# An antibody against the ribonuclease P protein

The surface this antibody Fv covers on the protein component of bacterial ribonuclease P is mostly helix, bordered by strands and a loop. It mixes exposed hydrophobic side chains with positively charged arginines. All structures and outcomes here come from computation, and none was measured by experiment.

Target sequence: MPAGREGASVFLPDSLRQFRLPRKCLLKKNQDFVTVYRHGRRVHGAGFSIIFLENGRECSRIGISISRKIKGAVVRNRIKRIFRESFRLQRDTYPRGADIVISVRPGFSVDSPARISKAVERVLKEESG

Starting binder: VH: QVQLQESGPGLVKPSETLSLTCTVSGFSIDKYENHWVRQAPGKGLEWLGVIIEADLTSYNTPFTSRLTISVDTSKNQFSLKLSSVTAADTAVYYCAREGRLSFRHWGQGTLVTVSS VL: EIVLTQSPDFQSVTPKEKVTITCRASQSVGSYLHWYQQKPDQSPKLLIKHVSTLASGIPSRFSGSGSGTDFTLTINSLEAEDAATYYCQQDSGTEITFGQGTKLEIK

Residues are numbered sequentially along each chain, not by an antibody scheme. Binder residues are marked heavy-chain or light-chain.

At the start, heavy-chain Ile52 and Leu56 together cover the target's Phe33, Val34 and Tyr37. Heavy-chain Glu33 and light-chain Asp91 form salt bridges with target Arg38, while heavy-chain Glu53 and Asp55 pair with target Arg42 and Arg68, respectively.

## The heavy-chain loops over helix and strands

Round 1. With heavy-chain Arg100 to Tyr, does the antibody hold the target better or worse than the starting design does?

Prediction: Much worse. This CDR-H3 arginine only grazes target Arg42, yet the tyrosine variant cannot be placed reliably on the target. So faint a contact does not explain the loss.

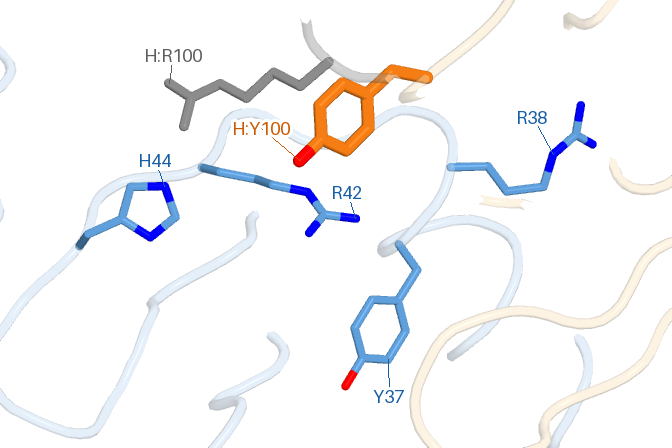
Heavy-chain Arg100 (gray) to Tyr (orange), overlaid on the earlier pose, with target Tyr37, Arg38, Arg42 and His44 in blue. Each close-up shows one of several predicted models, with close polar atoms joined by dashes; a bond that most other predictions lack is treated as absent in the text.

Round 2. What happens to affinity when we change heavy-chain Ala54 to Leu?

Prediction: Affinity falls. The alanine, in CDR-H2, lightly brushes target Tyr37 and Ser65. Leucine may be too bulky there, although its position is too uncertain to confirm that.

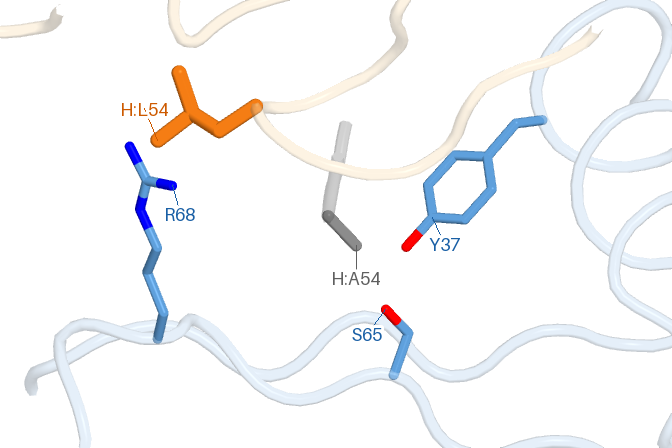
Heavy-chain Ala54 to Leu, overlaid on the earlier pose, with target Tyr37, Ser65 and Arg68.

Round 3. How would you characterise the effect of heavy-chain Ile52 to Ala with heavy-chain Ser58 to Asn?

Prediction: Strongly unfavourable. In CDR-H2, the isoleucine rests against target Val34, Tyr37 and Arg38, and the serine hydrogen-bonds to target Gln31. Alanine probably gives up hydrophobic contact, but no dependable complex emerges, and neither replacement can be blamed alone.

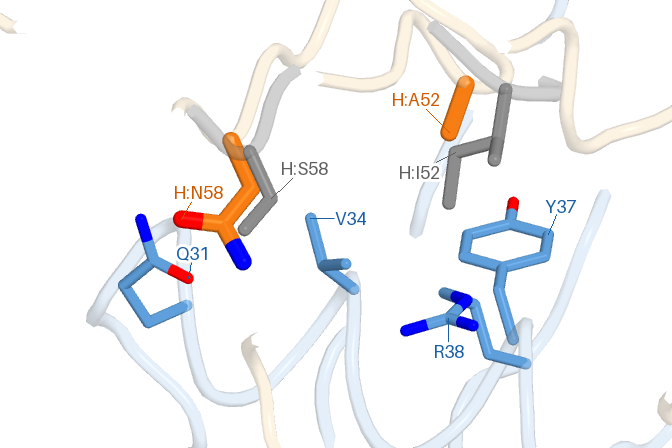
Heavy-chain Ile52 to Ala and Ser58 to Asn, overlaid on the earlier pose, with target Gln31, Val34, Tyr37 and Arg38.

Round 4. Is binding better or worse with heavy-chain Glu33 to Pro and heavy-chain Ile52 to Ala?

Prediction: Worse. Proline in CDR-H1 cannot keep the glutamate's salt bridge to target Arg38, and alanine offers the helix less surface. The variant's contacts are uncertain, and the two effects cannot be separated.

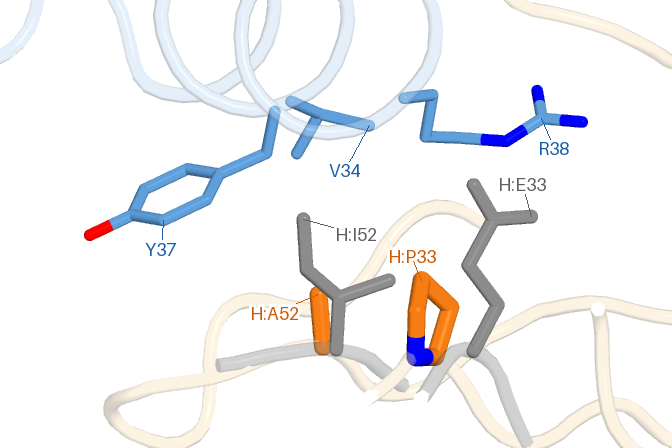
Heavy-chain Glu33 to Pro and Ile52 to Ala, overlaid on the earlier pose, with target Val34, Tyr37 and Arg38.

Round 5. Where does affinity go with heavy-chain Ile52 to Leu and heavy-chain Ser58 to His?

Prediction: It falls sharply. Leucine branches differently where isoleucine met target Val34, Tyr37 and Arg38, and histidine puts a ring where serine bonded to target Gln31. Poor fit is plausible, though there is no trustworthy structure to show it. The starting design remains the running best.

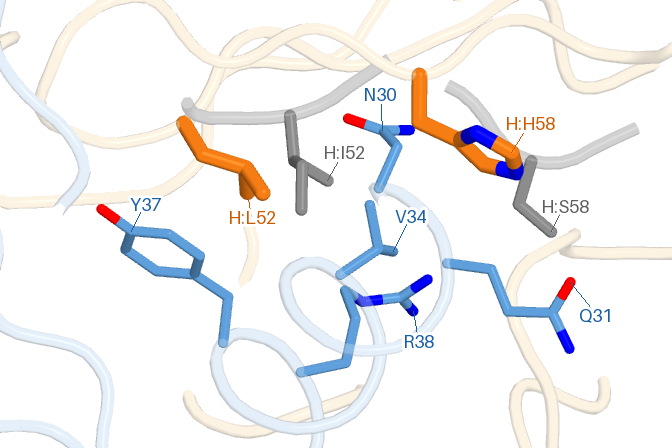
Heavy-chain Ile52 to Leu and Ser58 to His, with target Asn30, Gln31, Val34, Tyr37 and Arg38.

## The edge near target His39

Round 6. What is the effect of heavy-chain Ser102 to Ala together with light-chain Tyr32 to Pro?

Prediction: Favourable; binding improves. Neither serine nor alanine at this CDR-H3 position holds a lasting contact with the target. In CDR-L1, proline gives up the tyrosine's contact with target His39. Light-chain Asp91 also loses its backbone hydrogen bond to that histidine, and light-chain Ile96 leaves target Arg38. These losses do not explain the gain. Both replacements enter the running best.

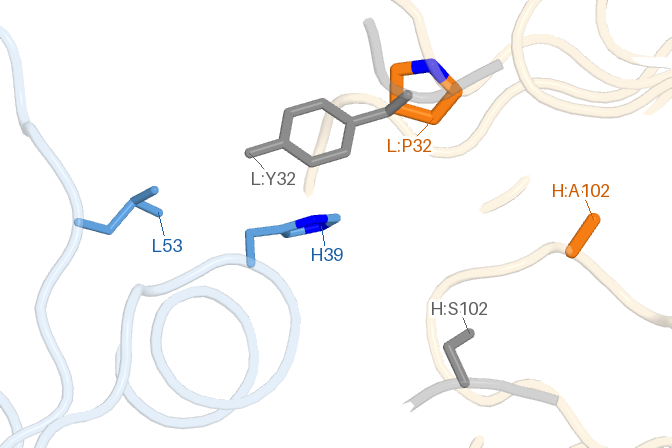
Light-chain Tyr32 to Pro and heavy-chain Ser102 to Ala, with target His39 and Leu53.

## The helix face around target Val34

Round 7. Does heavy-chain Ile52 to Val leave binding better or worse than in the running best?

Prediction: Worse. Valine reaches target Val34, Tyr37 and Arg38 just as isoleucine does. Being a carbon smaller, it may fill the space less well in this particular design.

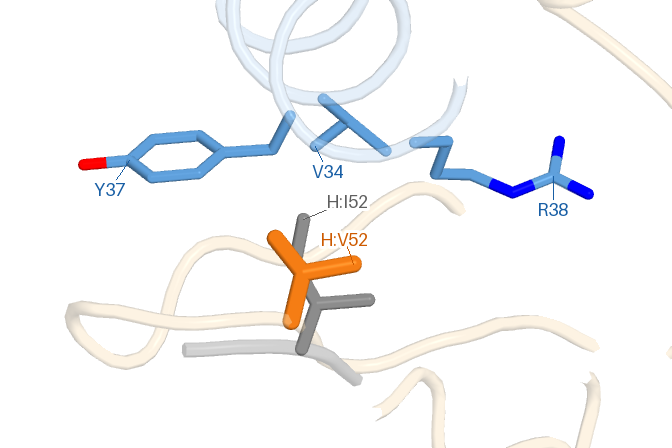
Heavy-chain Ile52 to Val, with target Val34, Tyr37 and Arg38.

Round 8. What happens to affinity with heavy-chain Ile52 to Leu and heavy-chain Arg100 to Asn?

Prediction: It falls. Leucine still lies against target Val34, Tyr37 and Arg38. Asparagine removes a positive charge near target Arg42 and forms no stable contact itself. Less repulsion ought to help, so the contacts leave this result unexplained.

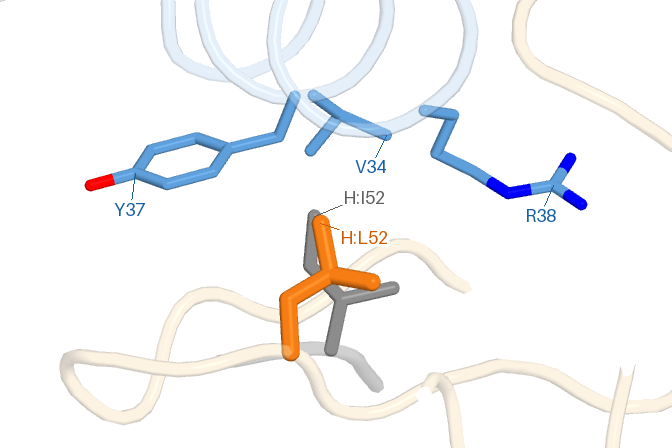
Heavy-chain Ile52 to Leu, with target Val34, Tyr37 and Arg38.

Round 9. How would you judge heavy-chain Glu33 to Pro combined with heavy-chain Thr57 to Ser?

Prediction: Favourable; binding improves. Proline stays against target Arg38 without the salt bridge. Serine loses the threonine's backbone hydrogen bond to target Asn30 and only skims that residue and Val34.

Elsewhere, heavy-chain Leu101 meets target Arg38, light-chain Asp91 hydrogen-bonds to target His39, and light-chain Gly93 gains a backbone hydrogen bond to target Thr35. These gains may outweigh heavy-chain Glu53 letting go of target Tyr37 and Arg42. Both replacements are carried forward, their separate contributions unknown.

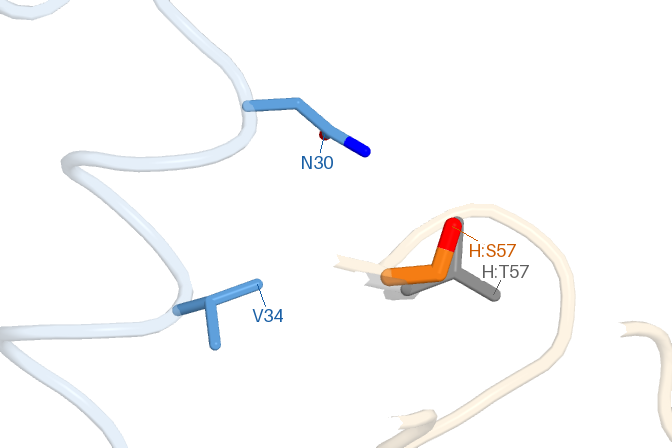
Heavy-chain Thr57 to Ser, with target Asn30 and Val34.

Round 10. Compared with this running best, does a variant carrying heavy-chain Ile52 to Val bind the target better or worse?

Prediction: Better. Isoleucine now reaches only target Val34 and Tyr37, whereas valine adds Arg38. Heavy-chain Glu53 regains target Tyr37 and its salt bridge with Arg42, although heavy-chain Leu56 loses contact with target Val34. The valine is kept.

The same replacement hurt in round 7, so its value depends on its surroundings. Round 9's changes may have reshaped the site to suit a smaller side chain.

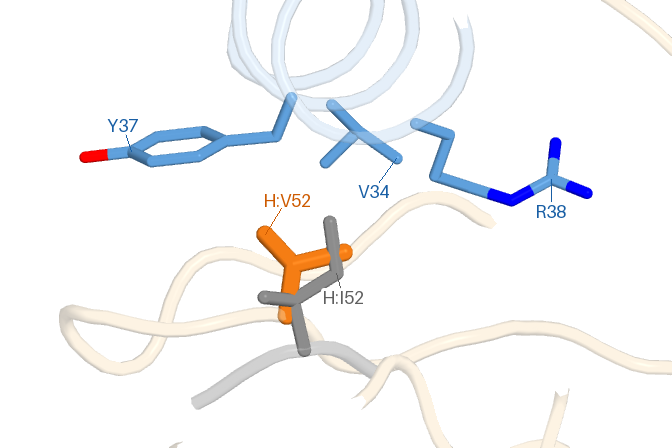
Heavy-chain Ile52 to Val, with target Val34, Tyr37 and Arg38.

## Target Arg38 and its neighbours

Round 11. How does affinity respond to heavy-chain Val50 to Gln with heavy-chain Leu101 to Gln?

Prediction: It drops steeply. Both original side chains press against target Arg38, and the leucine also meets His39. Heavy-chain Gln50 only brushes target Val34 and Arg38, while heavy-chain Gln101 disengages. The binder shifts, gaining contacts with target Arg42 and Asn30 but pulling heavy-chain Val52 off Val34 and Arg38. The arginine's hydrocarbon stem seems to prefer nonpolar neighbours.

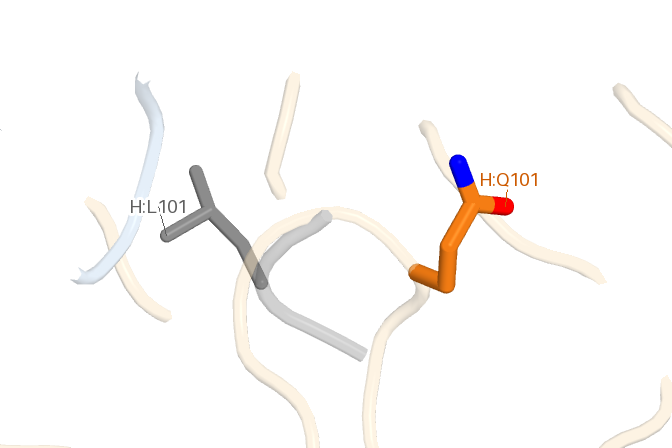
Heavy-chain Leu101 to Gln, with the old binder overlaid on the new pose and no target residue near enough to draw.

Round 12. What effect should we expect from heavy-chain Glu98 to Met with light-chain Gly93 to Asn?

Prediction: Strongly unfavourable. Methionine cannot reproduce the glutamate's salt bridge to target Arg38, and asparagine may disturb the CDR-L3 backbone where glycine bonds to target Thr35. Either could matter, as the model finds no convincing arrangement for this variant.

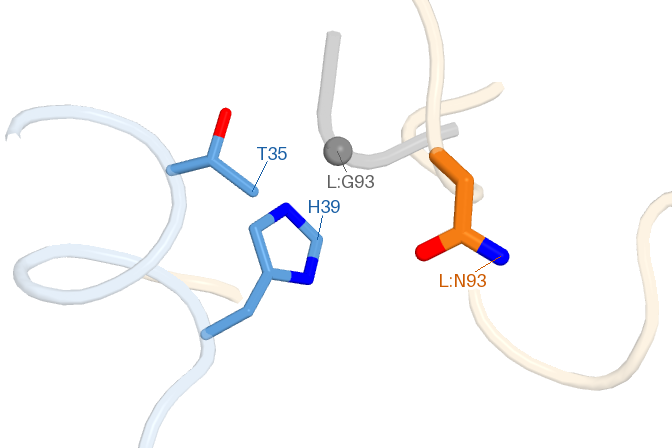
Light-chain Gly93 to Asn, overlaid on the earlier pose, with target Thr35 and His39.

## The CDR-H2 rim and the charged centre

Round 13. Is binding better or worse after heavy-chain Ala54 to Pro and heavy-chain Ser57 to Thr?

Prediction: Worse. Proline settles against target Arg68, which alanine only grazed, and threonine, like serine, merely skims the helix. Heavy-chain Asp55 gains a backbone hydrogen bond to target Asn30, but heavy-chain Glu53 loses its salt bridge to target Arg42, possibly a poor trade.

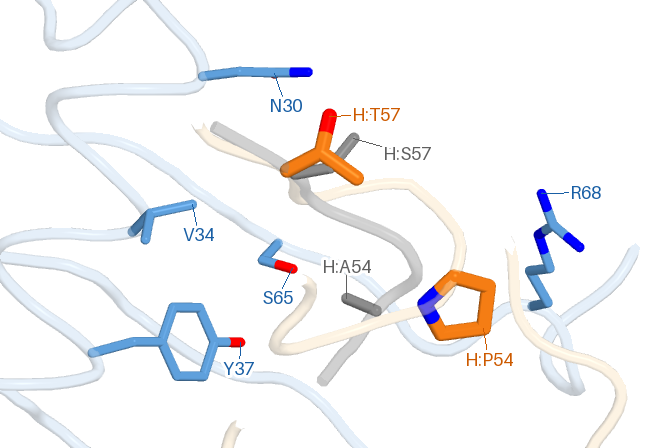
Heavy-chain Ala54 to Pro and Ser57 to Thr, with target Asn30, Val34, Tyr37, Ser65 and Arg68.

Round 14. What does heavy-chain Glu98 to Asp do to affinity?

Prediction: Affinity falls a long way. Aspartate keeps the charge but seems too short for the salt bridge, hardly reaching target Arg38. Heavy-chain Val52 and Leu101 lose that arginine too. Heavy-chain Lys31 gains a backbone hydrogen bond to target Arg42 but approaches the like charge of target Arg105.

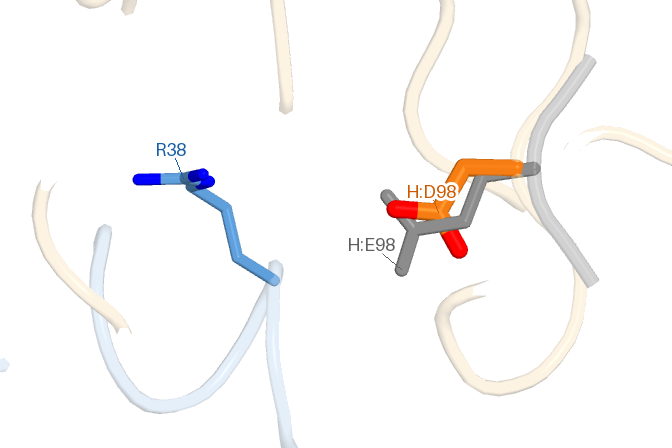
Heavy-chain Glu98 to Asp beside target Arg38, with the old binder overlaid on the new pose.

Round 15. How would you characterise heavy-chain Ser58 to His on its own?

Prediction: Unfavourable; binding suffers. Serine sits against target Val34, and histidine keeps that contact while adding target Gln31. The contacts give no clear reason for the loss, though the larger ring may fit awkwardly.

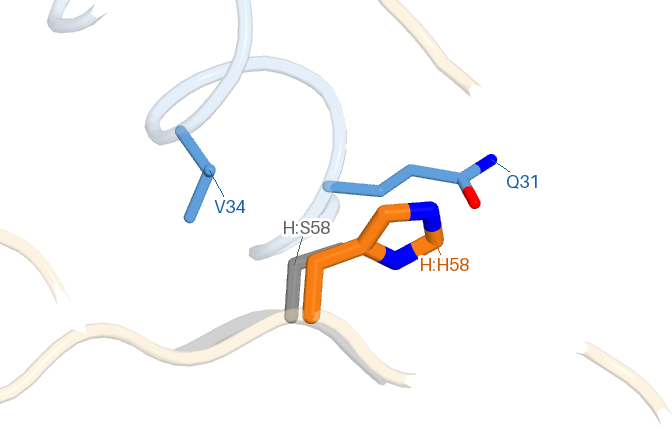
Heavy-chain Ser58 to His, with target Gln31 and Val34.

Round 16. Does the variant with heavy-chain Glu98 to Gln bind better or worse than the running best?

Prediction: Worse. Glutamine keeps the length without the charge, exchanging the salt bridge for hydrogen bonds to the side chain and backbone of target Arg38. Heavy-chain Lys31 picks up target Tyr37, Arg42 and Ser65, while heavy-chain Val52 and Glu53 lose helix contacts. The loss is milder than with aspartate, suggesting that reach matters as well as charge.

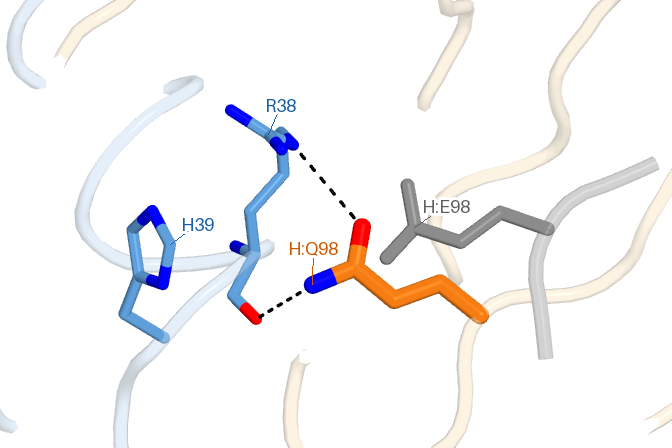
Heavy-chain Glu98 to Gln, with target Arg38 and His39.

Round 17. What happens to affinity with light-chain Asp91 to Tyr?

Prediction: It falls sharply. The aspartate forms a salt bridge with target Arg38 and a hydrogen bond with His39. A bulky, neutral ring probably cannot fill that role, and the variant's placement is unresolved.

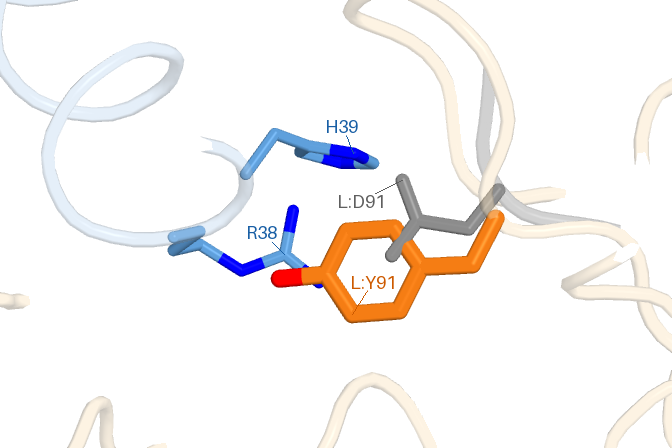
Light-chain Asp91 to Tyr, overlaid on the earlier pose, with target Arg38 and His39.

## The whole interface

The overall best is the design from round 10, carrying heavy-chain Pro33, Val52, Ser57 and Ala102 and light-chain Pro32. It is predicted to bind far better than the start, with moderate confidence in the modelled interface.

Final binder: VH: QVQLQESGPGLVKPSETLSLTCTVSGFSIDKYPNHWVRQAPGKGLEWLGVIVEADLSSYNTPFTSRLTISVDTSKNQFSLKLSSVTAADTAVYYCAREGRLAFRHWGQGTLVTVSS VL: EIVLTQSPDFQSVTPKEKVTITCRASQSVGSPLHWYQQKPDQSPKLLIKHVSTLASGIPSRFSGSGSGTDFTLTINSLEAEDAATYYCQQDSGTEITFGQGTKLEIK

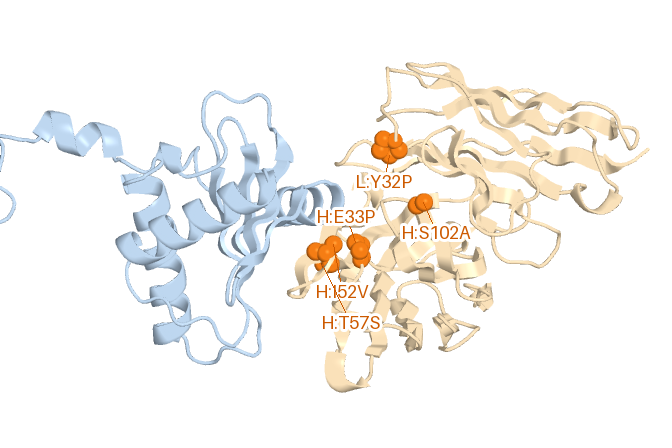
The final complex, with the target pale blue, the binder pale orange and side chains that differ from the start as orange spheres.

So what does this target want? The predictions favor surrounding its Arg38 with both acidic and nonpolar side chains. Heavy-chain Glu98 and light-chain Asp91 meet the charge, while heavy-chain Pro33, Val50, Val52 and Leu101 supply the packing.

Heavy-chain Val52 and Leu56 provide hydrophobic cover for the target's Phe33, Val34 and Tyr37, with a small serine favored at heavy-chain position 58. At the rim, acidic heavy-chain Glu53 and Asp55 pair with target Arg42 and Arg68, and heavy-chain Thr73, in the framework, hydrogen-bonds to the latter. Light-chain Gly93 and Thr94 add backbone hydrogen bonds to target Thr35 and Gln31.

The predictions argue against shortening or neutralising heavy-chain Glu98, making heavy-chain Val50 and Leu101 polar together, adding bulk at heavy-chain positions 54 and 58, or putting tyrosine in place of light-chain Asp91 or heavy-chain Arg100. At heavy-chain position 52 they favor a beta-branched hydrophobic residue, with the choice between isoleucine and valine depending on the loops around it.